The target was a PAS domain-containing protein from Triparma, possibly a single domain of it.

Target sequence: MGEPIKKWTPRDILNAELPPHYPACPSDWSDVHPDSITPLSEVYENICDDDVALFNQIRRPKGAWLISVSSDLTHKIITASNKFVTDMGYNDGELIGHNCKKLQNGVMQKDGEWNSIENKKLTDAFKTSSDVNVRLLNFKGDGRPFGNSLTILVLRDKDGSPLYHLGVIKVVAPPVSPSLSSDGNKRSTSSSEESTAKKPKKK

Starting binder sequence: SKEEEIKELAKELGDIAYDIVYLLEFLKYDDDDDDDELNKAIKKEIKKLLKKFKKVAKKLKKKGKDDKEALEFIEYLTKQIKKGQ

The predicted pose of the binder on its target:
């Protein structure tokens, strides 16, 4: 008698993490980071009413979110929440205006193949203009790893055409990368005494 | 100042390299259908970014010709781009 198992959509996954009640959200821009390139009011003017209502619900907890333009092939962040910028711990000007793949240990660091399966899911979703949820190994500005439960929602104009990608981030336990699990002998346990020396930052 | 100009050029070069590598990896994860309009647009953007990369790299190389770290950075980014091609 077991009845069908419901497959969770990316919106279902996100909604399970929202408060059980979603009152009407007034136009409150206090969660938007001031360095944002595109005002959130412009995003709201361009997207359909259903997506406005959804985005308002997503913004109620004042969590970490970011916006890119769907037609921008490099997916640069044009608008982001304060929580996103502060939680990721990068320097001013390093996230807004840049591709969020930077969180995955970009060109400047030695790499692994930690996220290849999840990045394939992202690529497929971008190609088909589909919502997607992935879990990525990401790194904060100070190098600390974290798990990014990332939900990408396509925000659409009033004719139904894709216009923006809304990324919603939830920090979770870091995933284990299959391509890197074969090592692990090399440990720098002697550097656990780092808290004694704090130099002024040079920028 | 000379050091500030080198720093700005290096940041700009690194930003361009990030975009190139991102797009190259996008192509890697996509299907093998080369007739796809998206893949054609991505390849066109990569060509545009590669031209910009070479231009900025040339400026950085000239400005930082006595700066070993700047020259090594250019080589590093060039190698990362080649890995993706």
């Amino acid at each position: 008698m077991g009845e069908p198992i419901k497959k969770w959509t990316p919106r279902d996954i996100l909604n399970a993490e929202l408060p059980p009640h979603y009152p009407a959200c007034p136009s409150d821009w206090s969660d938007v980071h001031p360095d944002s390139i595109t005002p959130l009011s412009e995003v709201y003017e361009n997207i359909c009413d259903d997506d406005v209502a959804l985005f308002n619900q997503i913004r109620r907890p004042k969590g970490a979110w970011l916006i890119s333009v769907s037609s921008d092939l490099t997916h640069k962040i044009i608008t982001a929440s304060n929580k996103f910028v502060t939680d990721m711990g990068y320097n001013d000007g390093e996230l807004i205006g840049h591709n969020c793949k930077k969180l995955q240990n970009g060109v400047m660091q030695k790499d692994g193949e930690w996220n290849s399966i999840e990045n394939k899911k992202l690529t497929d979703a971008f190609k088909t203009s589909s919502d997607v949820n992935v879990r990525l190994l990401n790194f904060k500005g100070d190098g600390r790893p974290f798990g990014n439960s990332l939900t990408i929602l396509v925000l659409r104009d009033k004719d139904g055409s894709p216009l923006y990608h809304l990324g919603v981030i939830k920090v979770v336990a870091p995933p284990v990368s299959p391509s890197l699990s074969s090592d692990g002998n090399k440990r720098s346990t002697s550097s656990s005494e780092e808290s004694t020396a704090k130099k002024p930052k040079k920028k | 100042s000379k050091e500030e100009e080198i720093k700005e050029l290096a940041k700009e070069l690194g930003d361009i390299a990030y975009d190139i590598v991102y797009l190259l990896e996008f192509l890697k994860y996509d299907d093998d259908d080369d007739d796809d309009e998206l893949n054609k647009a991505i390849k066109k953007e990569i060509k545009k970014l590669l031209k910009k990369f070479k231009k900025v790299a040339k400026k950085l190389k000239k400005k930082g010709k006595d700066d070993k770290e700047a020259l090594e950075f250019i080589e590093y980014l060039t190698k990362q781009i080649k890995k993706g091609q």

All structures and binding effects described here were predicted by computer, and none was measured in a laboratory.

The A17L mutant was predicted to be a weaker binder than the starting design. The mutation replaced a small alanine in the binder's first helix with a bulkier, more hydrophobic leucine. Neither design could be placed reliably on the target, so no contact explained the difference. The starting design remained the incumbent.

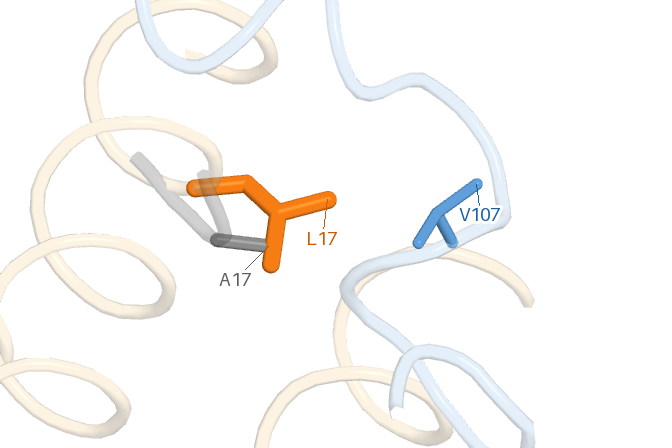
A17L is shown with target V107, with the old side chain in gray, the new one in orange and the target in blue. In every panel, a dashed line is a polar contact in that particular model; only those that persist from model to model count as bonds in the text.

Y29Q, further along the first helix, also underperformed in silico. It exchanged an aromatic ring for a flexible, neutral amide. The binding mode was uncertain with either residue, which left the cause unknown, and the tyrosine was retained.

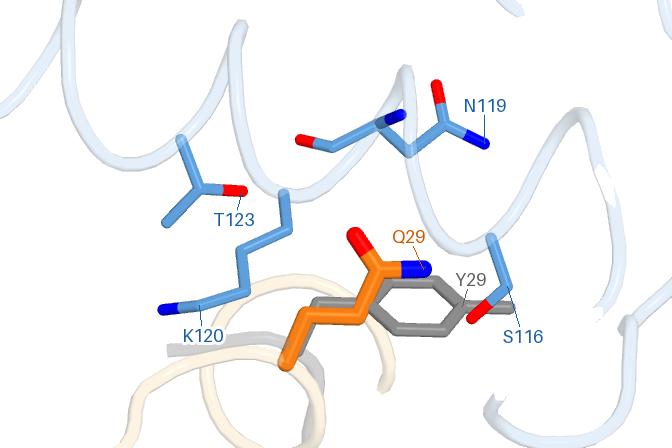
Y29Q is shown with target S116, N119, K120 and T123, with the old binder laid onto the new pose.

D30S, at the end of the first helix, was predicted to boost binding. The aspartate design had lacked a dependable placement, whereas the mutant settled on the target with S30 hydrogen-bonded to and resting against target K127. A small hydroxyl side chain may have suited this lysine, and removing a charge beside the binder's very acidic loop may have eased internal repulsion. D30S became the incumbent.

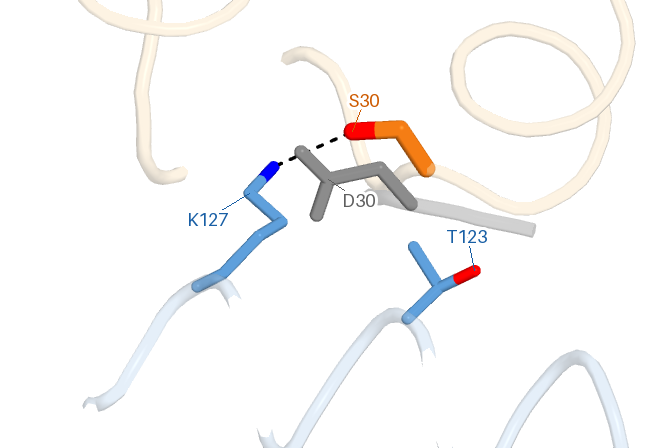
D30S is shown with target T123 and K127.

L38Y, in the binder's second helix, was superior by the score. The leucine had packed against target K127, and the tyrosine kept that contact while also reaching target L73. Its longer, flat side chain plausibly bridged the lysine's carbon chain and the hydrophobic leucine. Elsewhere, binder Y18 gained a hydrogen bond to the backbone of target K102, and binder Y29 lost contact with target K120. The mutation was carried forward alongside D30S.

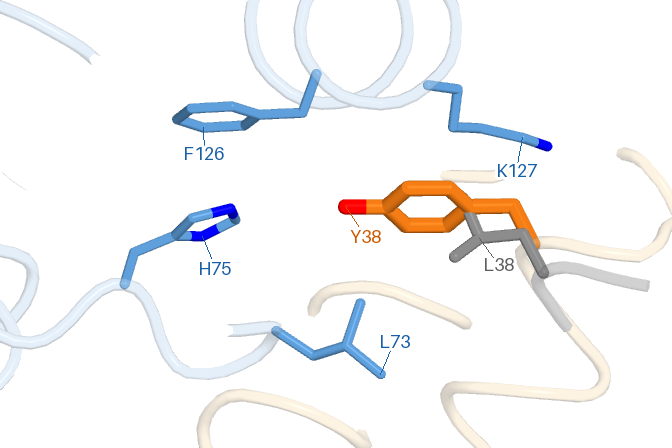
L38Y is shown with target L73, H75, F126 and K127.

E25R, in the first helix, was predicted to be deleterious. The glutamate had formed a salt bridge with target K101, and arginine put a positive charge near that lysine instead. R25 did pack against target M108 and hydrogen-bond to its backbone, but these gains apparently failed to offset turning an attraction into a repulsion. The incumbent kept E25.

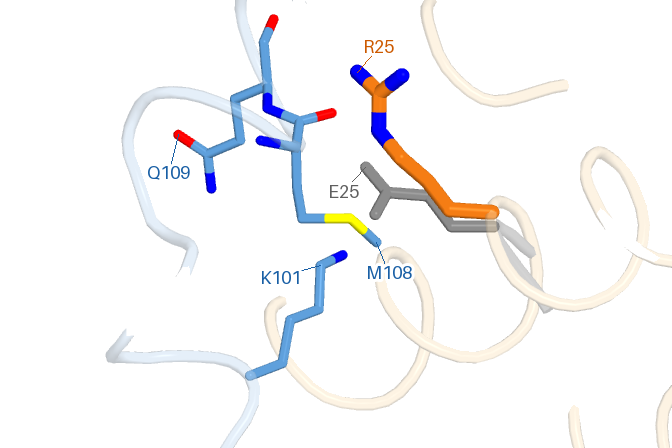
E25R is shown with target K101, M108 and Q109.

D36I, in the loop between the binder's first two helices, was predicted to diminish binding and was discarded. The aspartate had made a salt bridge with target K127, while isoleucine found no lasting partner. The binder also shifted, with its F26 leaving K127 and meeting target H75. The lost charge pair may have helped hold the binder in position.

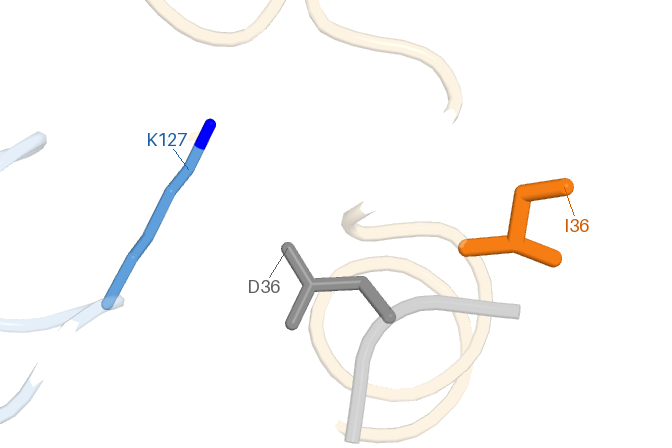
D36I is shown with target K127.

The L23A mutant was expected to be a far weaker binder than the incumbent. From the first helix, L23 had packed against L73 and T74 in a target loop. With only a methyl group left there, the binder no longer had a well-defined position on the target. This suggested that the leucine was a hydrophobic anchor, and it stayed in the design.

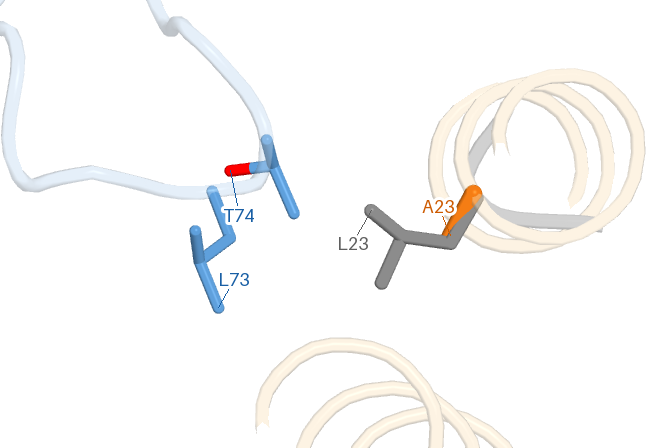
L23A is shown with target L73 and T74.

The double mutant F26Y+D31L was inferior by the score, and neither mutation was kept. In the first helix, F26 had lain against target T123, F126 and K127. Tyrosine packed only against T123, hydrogen-bonding to its backbone, so accommodating the hydroxyl may have drawn the ring away from its other partners. In the binder's loop, D31 had made no consistent contact, and leucine merely grazed target K120. The lost aromatic packing was a plausible cause, but the effects of the two mutations could not be separated.

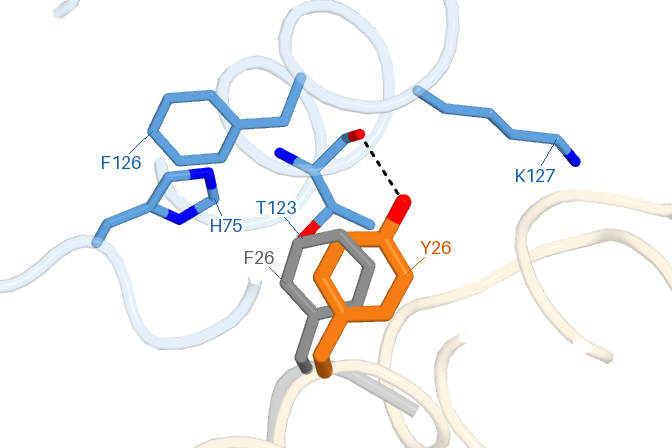
F26Y is shown with target H75, T123, F126 and K127.

D36E underperformed the incumbent in silico. Glutamate preserved the negative charge in the binder's loop, yet it lost the salt bridge to target K127 and made no other persistent contact. Together with the isoleucine result, this suggested that the position needed both the charge and the shorter reach of aspartate. D36 was retained.

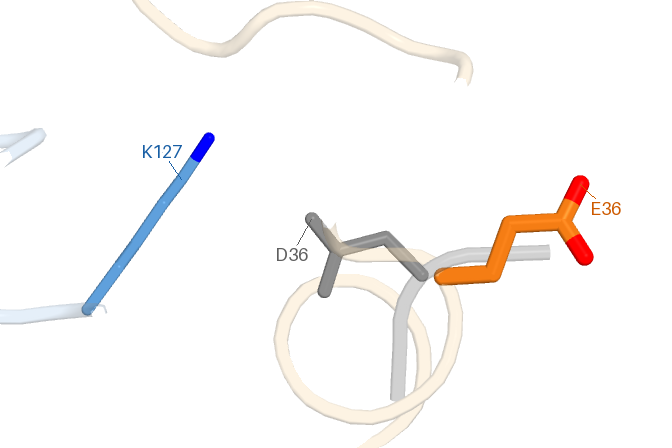
D36E is shown with target K127.

N39Q, in the second helix, was predicted to be deleterious. Asparagine had only brushed target K127, and the longer glutamine had no stable contact at all. Meanwhile, binder V21 gained packing against target M108, and binder Y29 against target K120. These small changes did not clearly explain the outcome, and the incumbent stood.

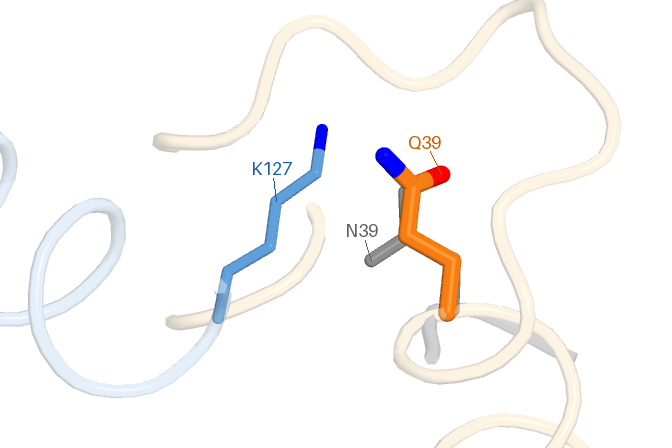
N39Q is shown with target K127.

F26P+Y38L was predicted to diminish binding and was not adopted. Proline gave up the phenylalanine's packing against target T123, F126 and K127 for a faint touch on T123, and it may also have distorted the first helix. In the second helix, returning to leucine kept the contact with target K127 but lost target L73. The binder moved, bringing its Y18 and V21 against target V107, while its Y29 traded target S116 and N119 for K120. Leucine had already fared worse than tyrosine at position 38, so the decline could not be assigned to proline alone.

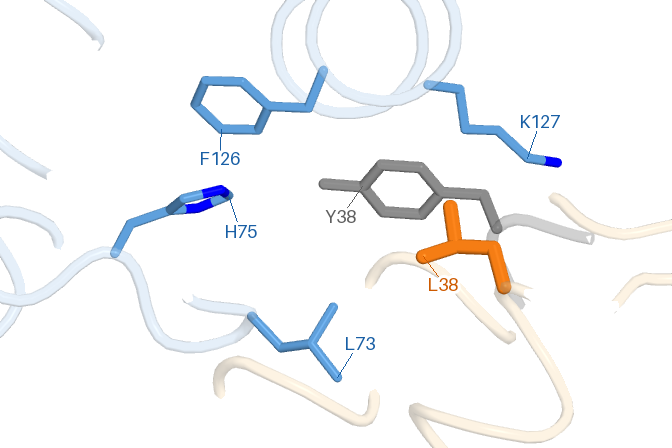
Y38L is shown with target L73, H75, F126 and K127.

The Y22N mutant was expected to be a weaker binder. From the first helix, Y22 had packed against target T74, N99 and K101 and formed a hydrogen bond with target H75. Asparagine made only glancing contact with N99 and K101, and the binder changed position. Although polar, it was probably too short to replace a ring that both filled the space and delivered a hydroxyl to the histidine. The tyrosine stayed.

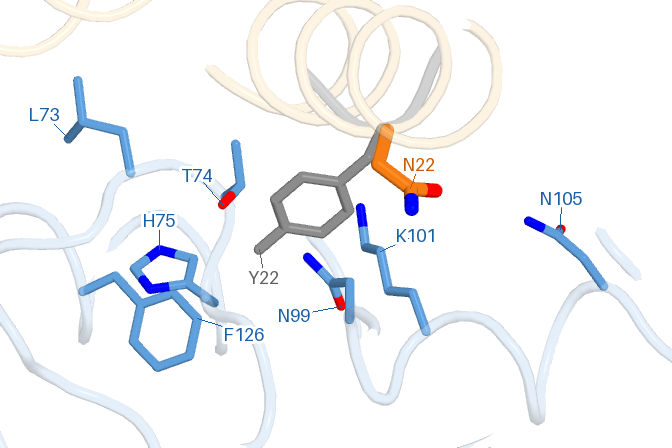
Y22N is shown with target T74, H75, N99, K101 and neighboring residues.

L23Q was predicted to be strongly deleterious and was rejected. As with alanine, the first helix lost its leucine contact with target L73 and T74, and no reliable binding mode remained. Glutamine is close to leucine in size, so bulk alone seemed insufficient. Both mutants were consistent with a need for a sizable, nonpolar side chain.

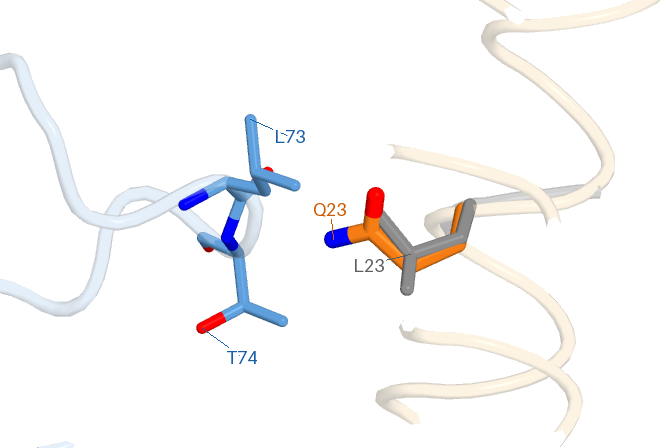
L23Q is shown with target L73 and T74, with the mutant laid onto the earlier design's pose.

Y18E+Y29D outperformed the incumbent in silico by a wide margin. Both mutations replaced tyrosines in the first helix with acids. Y18 had packed against target K102 and hydrogen-bonded to its backbone, whereas E18 packed against and hydrogen-bonded to target H98. Y29 had rested on target S116 and N119, and D29 kept N119 while adding a salt bridge to target K101. Elsewhere, binder E25 gained packing against K101, binder D36 did so against target K127, and binder Y38 formed a hydrogen bond with target H75.

The added negative charge probably complemented this lysine-rich surface. That could also explain why neutral glutamine had not helped at position 29, although it was tested on a different background. Neither acid was tried alone, so the gain belonged to the pair, which was carried into the new incumbent.

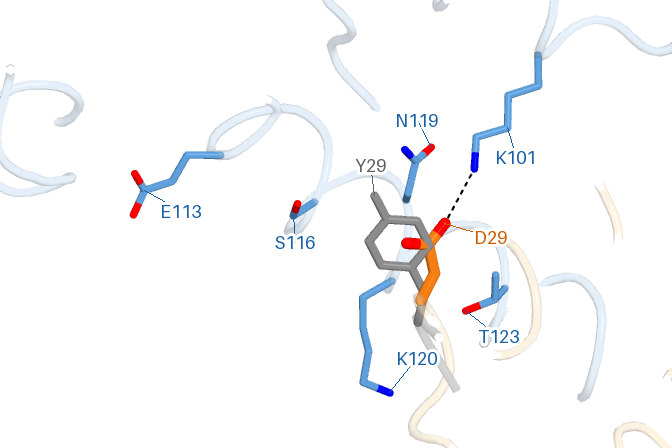
Y29D is shown with target K101, S116, N119 and neighboring residues.

Q80A, in the binder's third helix, was predicted to be neutral. Neither glutamine nor alanine made sustained contact with the target, consistent with a position outside the interface. The binder's placement shifted without an appreciable change in predicted binding, and the incumbent was kept.

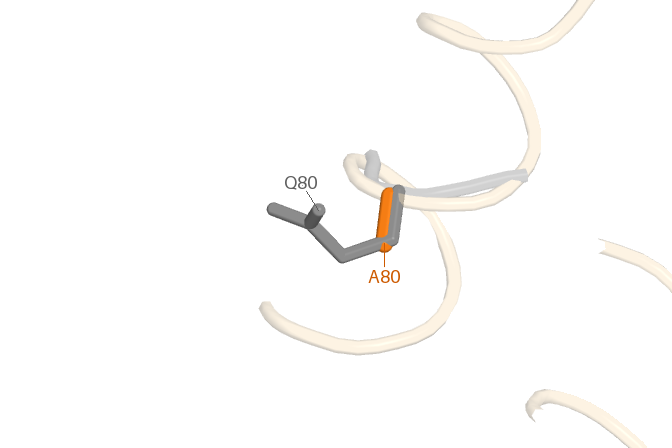
Q80A is shown with no target residue close enough to be drawn.

The best design overall carried Y18E+Y29D+D30S+L38Y. It was far superior to the starting design by the score, and its interface was predicted with confidence.

Final binder sequence: SKEEEIKELAKELGDIAEDIVYLLEFLKDSDDDDDDEYNKAIKKEIKKLLKKFKKVAKKLKKKGKDDKEALEFIEYLTKQIKKGQ

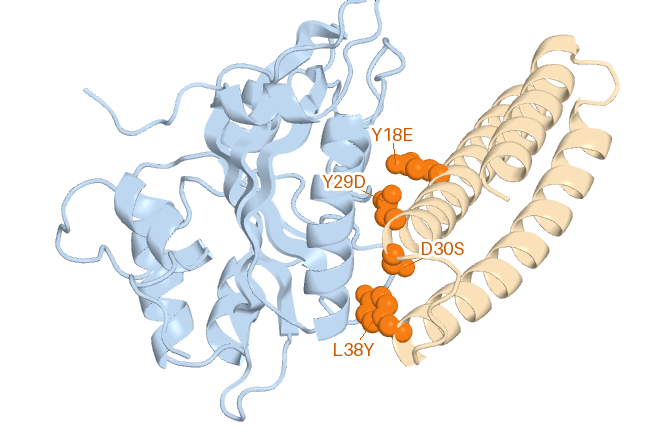
The final complex is shown with the target in pale blue, the binder in pale orange and the side chains that differ from the start as orange spheres.

The predictions favored a hydrophobic and aromatic center, presented mainly by the binder's first helix. Position 23 was the most sensitive of those tested and called for leucine against target L73 and T74. Tyrosine suited position 22, where it lay across target T74, H75, N99 and K101 and hydrogen-bonded to H75. Phenylalanine at 26 covered target T123, F126 and K127, though its replacements were tested only in double mutants. From the second helix, tyrosine at 38 reached target L73, F126 and K127 and also hydrogen-bonded to H75, while the untested I42 added packing against L73.

Around that center, the predictions favored acidic and small polar side chains. Binder E25 and D29 paired with target K101, binder E18 met target H98, and the untested binder D19 formed a salt bridge with target K76. Target K127 was best served by a short acid at binder position 36, with hydrogen bonds from serine at 30 and asparagine at 39.

The predictions argued against shrinking L23 or making it polar, removing the ring at 22, placing a positive charge near target K101, neutralizing D36, and lengthening D36 or N39. Replacing F26 also looked risky. At this site, a matching charge appeared to help only when the side chain had the length to place it well.